Engineer: The target is the DNA repair protein RadC from Gammaproteobacteria, possibly just one domain of it, and the binder is a nanobody.

Target sequence: MKLKALPRDEMPREKLVKFGPQSLSDAELLAIFLRTGIKGTNVVMLARHILAEFGTLRSLFAASEHEFCQTKGLGVAKYVQLQATVEMSRRFISRKIRAW

Starting nanobody: QVQLQESGGGLVQAGGSLRLSCAASERDFSNYNMGWFRQGPGKEREFAAAIHPIIGTTYYADSVKGRFTISRDNDKNTVYLQMNSLKPDDTAVYYCAAMDPKIRIKNFSAETAKYWGQGTQVTVSS

Where is the site?

Analyst: It spans the target's helix around H49 and E53, together with Q70 and the loop residues T71 and K72. The nanobody meets it with CDR2 and CDR3. Numbering is sequential along each chain, with no antibody scheme. The structures, and each substitution's effect on binding, are computed rather than measured.

Engineer: Each variant builds on the best design so far, the parent. In CDR2, H52 rests against the target's E53. What does H52M do?

Analyst: It is predicted to be very harmful, so H52 stays. No reliable pose emerges; a flexible methionine may be a poor stand-in for the flat, polar ring.

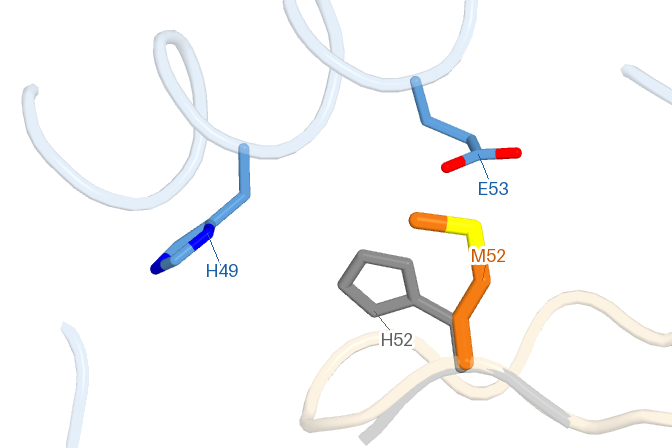
H52M laid onto the parent's pose, with the old side chain gray, the new one orange, and target residues H49 and E53 blue. Here and below, any dashes link polar atoms that lie close in one sampled model; the discussion ignores those that don't recur across predictions.

Engineer: What about I55E, T57L and R104Y together? In CDR2, I55 lies against the target's H49, I50, E53 and T71, and T57 against its Q70 and T71. CDR3's R104 touches target E53.

Analyst: The calculation strongly disfavors this variant, and the parent stands. Its placement is uncertain. Burying a charge at position 55 could be costly, but no single substitution can be blamed.

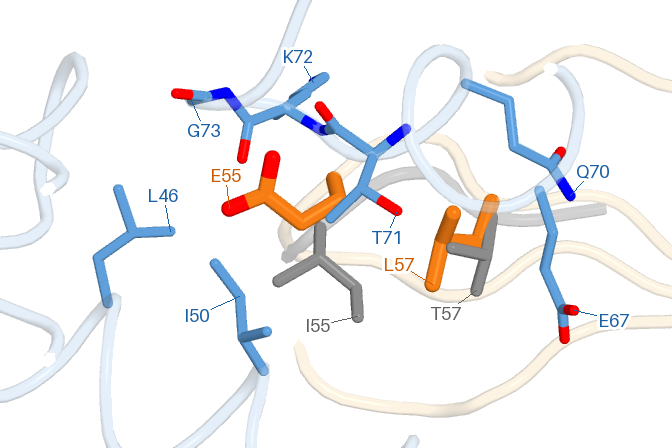
I55E and T57L overlaid on the parent's pose, near target I50, Q70 and T71.

Engineer: CDR2's Y59 only grazes the target's E53 and E67. How does Y59W fare?

Analyst: It is predicted to be harmless, but is not kept. Tryptophan finds no lasting contact, and the binder's T57 loses its packing on target Q70 and T71, apparently at little cost.

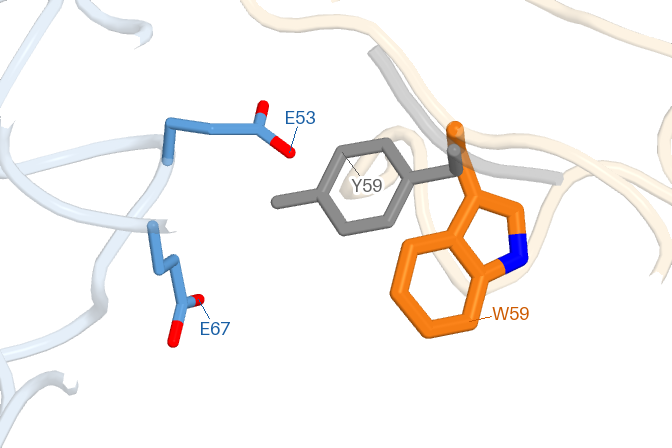
Y59W with target E53 and E67.

Engineer: And G56L, where the CDR2 glycine brushes the target's Q70 and K72?

Analyst: That is predicted to be tolerated, without gain, so glycine remains. Leucine leans on target K72 while the binder's T57 loses its packing, and the two effects may cancel.

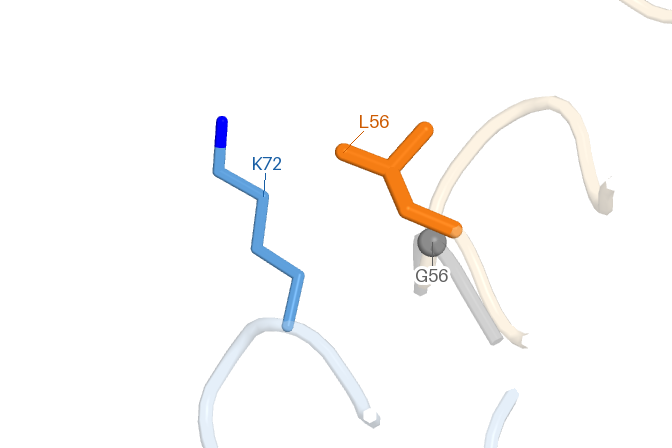
G56L beside target K72.

Engineer: T57S removes a methyl from the side chain touching target Q70 and T71. What follows?

Analyst: It is predicted to improve binding, and this variant becomes the parent. Serine still touches target Q70 but no longer T71, so the contacts do not explain the gain.

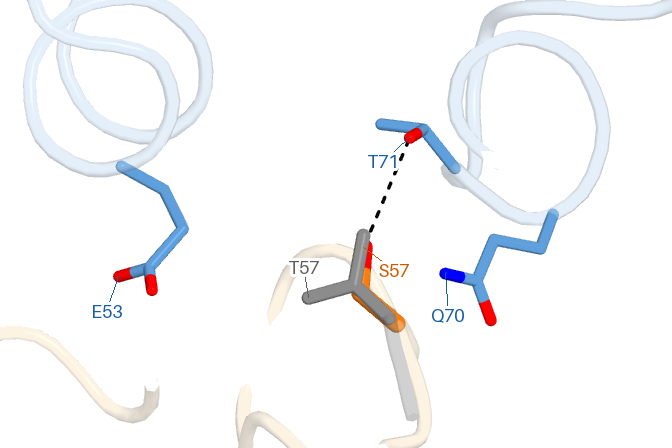
T57S with target E53, Q70 and T71.

Engineer: Now take S57V with I105V. S57 touches target Q70, while CDR3's I105 sits against target E53 and hydrogen bonds to it through the backbone.

Analyst: The pair is predicted to be advantageous, and both carry forward. V57 reaches the target's E53, Q70 and T71, and V105 keeps the old contacts. The binder's Y59 and the backbone of its K106 gain hydrogen bonds to target E53. Both loops may settle better around that glutamate, though the credit cannot be divided.

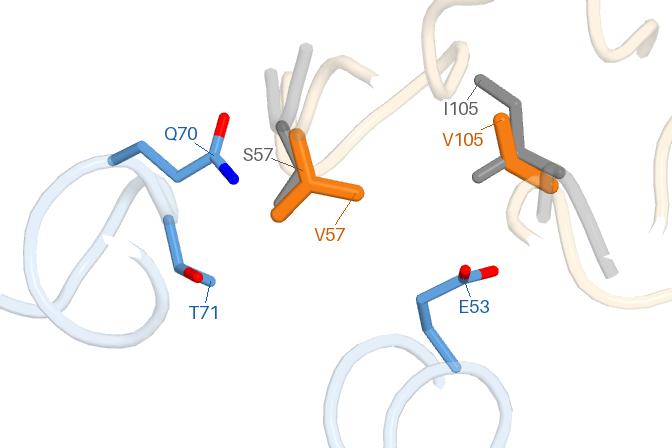
S57V and I105V with target E53, Q70 and T71.

Engineer: I55 nestles among target H49, I50, E53 and T71, with a backbone-to-backbone hydrogen bond to target K72. Does I55L matter?

Analyst: It is predicted to impair binding, so isoleucine stays. Leucine keeps those contacts, but target E53 loses its packing with the binder's V57 and its hydrogen bond from Y59. Moving the side chain's branch point may unsettle the neighbors.

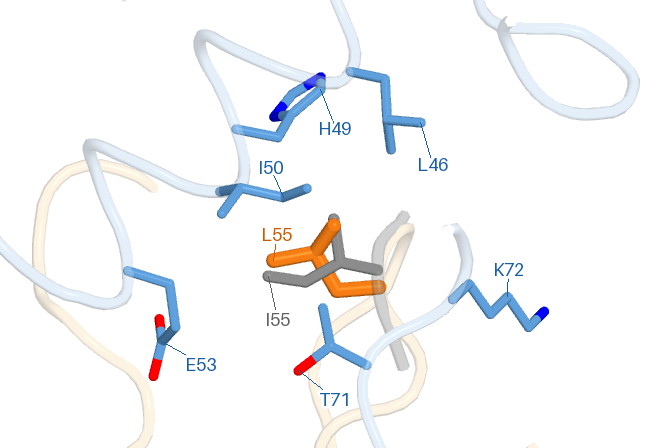
I55L among target H49, I50, E53 and T71.

Engineer: What of Y59K with V105N? Y59 hydrogen bonds to target E53, which V105 meets through packing and a backbone hydrogen bond.

Analyst: This variant is predicted to be severely damaging and is dropped. It has no dependable pose. Losing the tyrosine's hydrogen bond, the valine's branched shape, or both could be responsible.

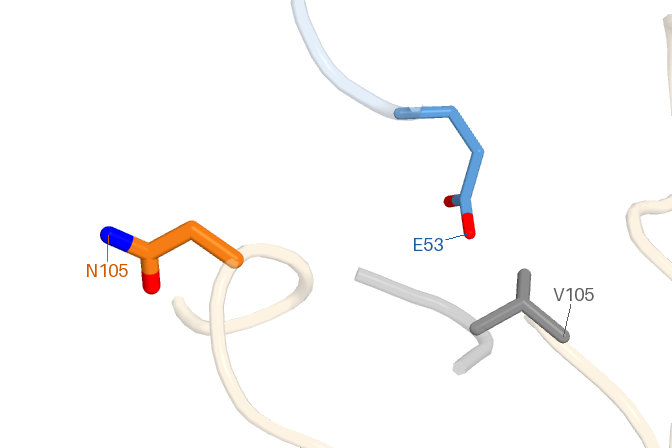
V105N laid onto the parent's pose beside target E53.

Engineer: CDR3's K106 bonds to target E53 through its backbone. What happens with K106R?

Analyst: The substitution is predicted to be harmless, and the parent is unchanged. Arginine keeps that bond and adds a salt bridge to target E67, which may barely repay the cost of taking water from both charges.

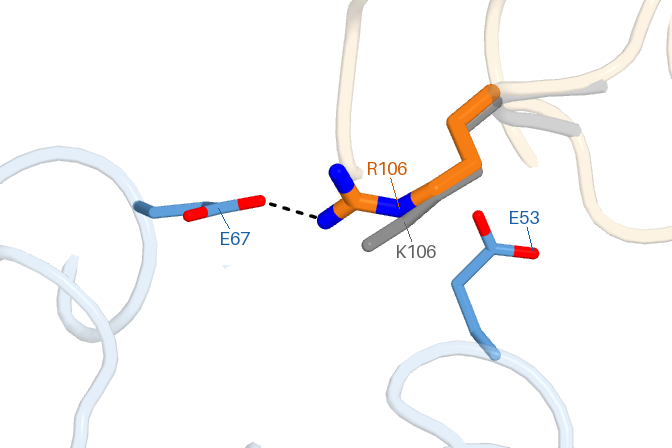
K106R with target E53 and E67.

Engineer: Consider P101I, K102R and V105T, all in CDR3. P101 and K102 have no stable target contact, and V105 has its packing and backbone bond with target E53.

Analyst: Together they are predicted to be helpful, giving a new parent. T105 keeps the backbone bond and trades packing for a side-chain hydrogen bond to target E53. I101 skims target H49, and R102 has no steady partner. The binder's Y59 now lies against target E53, while its H52 no longer does. Threonine's hydroxyl suits a carboxylate and plausibly contributes, but its effect is not isolated.

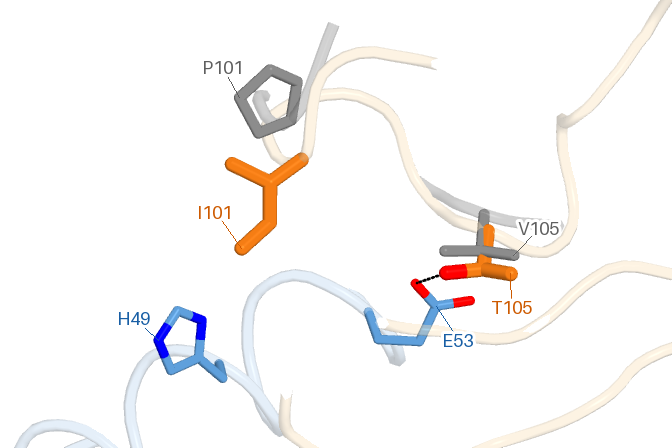
V105T and P101I with target H49 and E53.

Engineer: In this parent, CDR2's I54 rests on the target's T41 and H49. How about I54T?

Analyst: It is disfavored by the calculation, and I54 is retained. Threonine touches the same residues, but being smaller and more polar, it probably covers them less well.

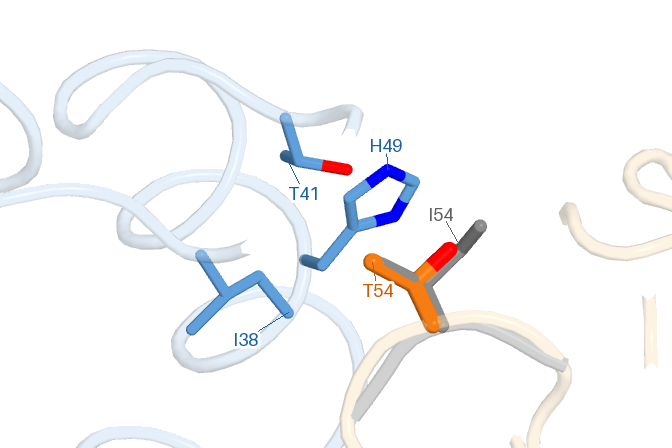
I54T with target I38, T41 and H49.

Engineer: And I55E alone, replacing the isoleucine among target H49, I50, E53 and T71?

Analyst: It is predicted to impair binding greatly and is discarded. No convincing pose is found. Glutamate would probably give up nonpolar packing and bring a like charge close to target E53.

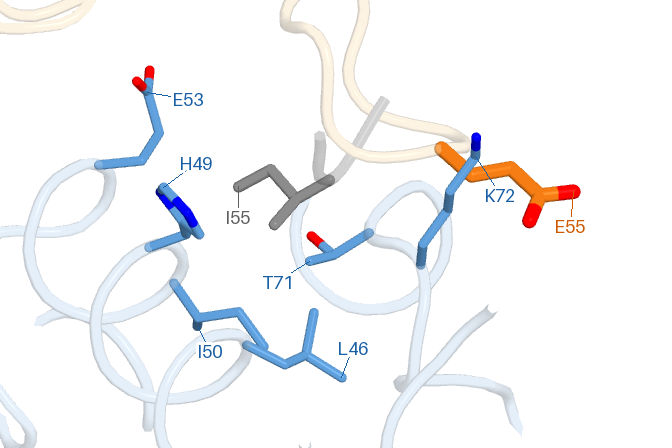
I55E overlaid on the parent's pose, among target H49, I50, E53 and T71.

Engineer: V57T, I101P and R102K restore starting residues. V57 touches target E53, Q70 and T71, I101 grazes target H49, and R102 has no regular contact. What is the result?

Analyst: The combination is predicted to be very harmful, so the parent holds. T57 touches target Q70 and T71 but not E53, which the binder's H52 meets again. P101 and K102 make no lasting contact. Since T105 is still present, the loss suggests that V57, the I101 and R102 pair, or both matter.

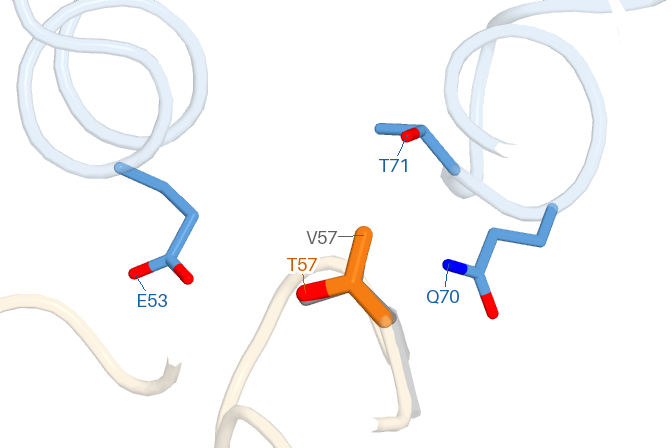
V57T with target E53, Q70 and T71.

Engineer: What about I55M with G56E? I55 sits between the target's helix and its T71, and G56 lightly touches its Q70 and K72.

Analyst: They are strongly disfavored by the calculation, and neither is kept. Without a trustworthy pose, I can only suggest that methionine fits poorly or that glutamate strains the loop where glycine was.

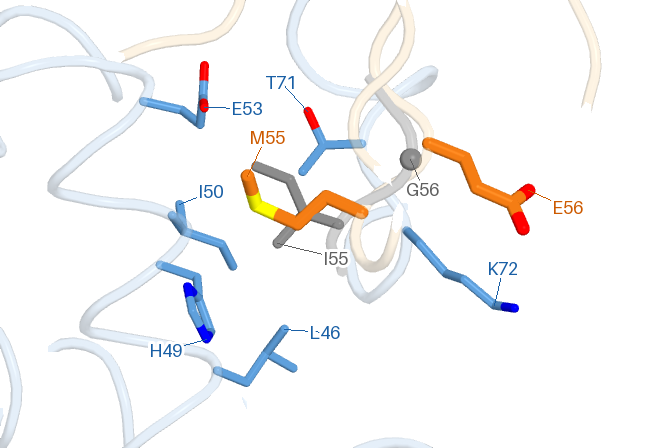
I55M and G56E with target H49, I50, E53, T71 and K72.

Engineer: And G56R with T105R? G56 makes those same light contacts, and T105 bonds to target E53 through backbone and side chain.

Analyst: This pair is predicted to be highly damaging and is set aside. The variant cannot be placed reliably. Arginine complements a glutamate's charge, but may be too bulky at one or both positions.

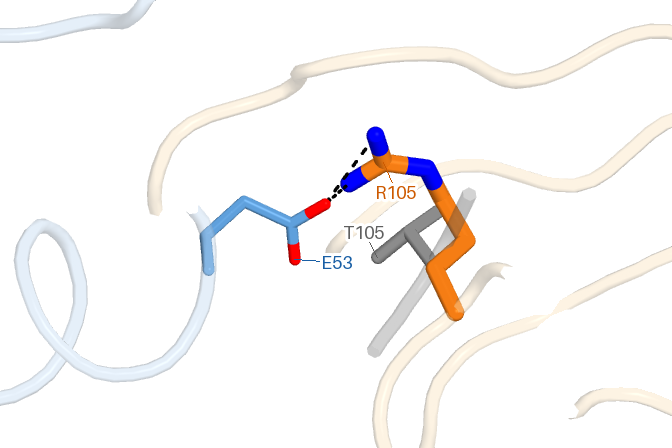
T105R laid onto the parent's pose beside target E53.

Engineer: How do I55L and T105S fare together, given I55's packing around target I50 and T105's bonds to target E53?

Analyst: They are predicted to impair binding sharply, so the parent stays. Both new residues keep the old contacts, yet target E53 loses packing from the binder's Y59 and R104, and the backbone bond from its K106. Leucine was also disfavored alone, so serine's share is unclear.

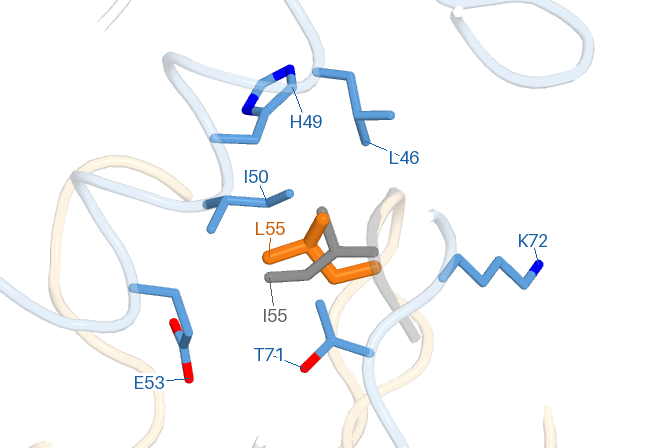
I55L with target L46, H49, I50, E53 and T71.

Engineer: Which design comes out best overall?

Analyst: The one carrying T57V, P101I, K102R and I105T relative to the start. It is predicted to bind far better than the starting nanobody, with moderate confidence in the modelled interface.

Final nanobody: QVQLQESGGGLVQAGGSLRLSCAASERDFSNYNMGWFRQGPGKEREFAAAIHPIIGVTYYADSVKGRFTISRDNDKNTVYLQMNSLKPDDTAVYYCAAMDIRIRTKNFSAETAKYWGQGTQVTVSS

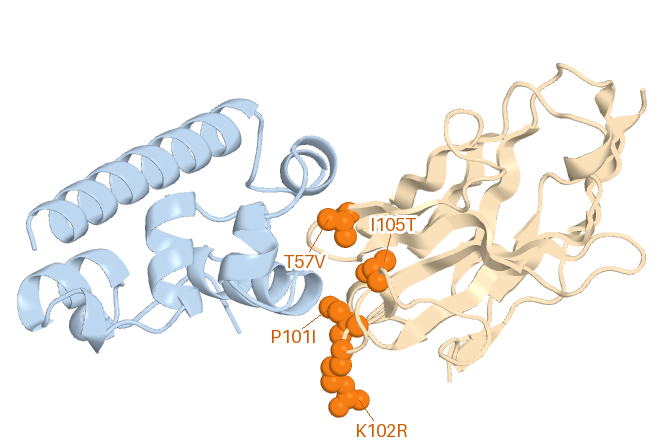
The whole final complex, with the target pale blue, the binder pale orange, and side chains that differ from the start as orange spheres.

Engineer: What does this target want from a binder?

Analyst: The predictions favor nonpolar, beta-branched side chains in CDR2: I54 against target T41 and H49, I55 among target H49, I50, E53 and T71, and probably V57 alongside. Hydrogen bonds tie the binder's I55 backbone to target K72, and its T58 to target Q70.

They also favor surrounding target E53 with hydrogen-bond donors, namely the hydroxyls of the binder's Y59 and T105 and the backbones of its T105 and K106. The binder's R104 lies against that glutamate and bonds to the backbone of target A52. Support for V57 and T105 comes only from combined substitutions.

On the binder, the predictions argue against methionine at 52, threonine at 54, and glutamate or even leucine at 55. They also disfavor combinations that put charged residues at 56 or 59, and show no gain from simply enlarging positions 56, 59 or 106.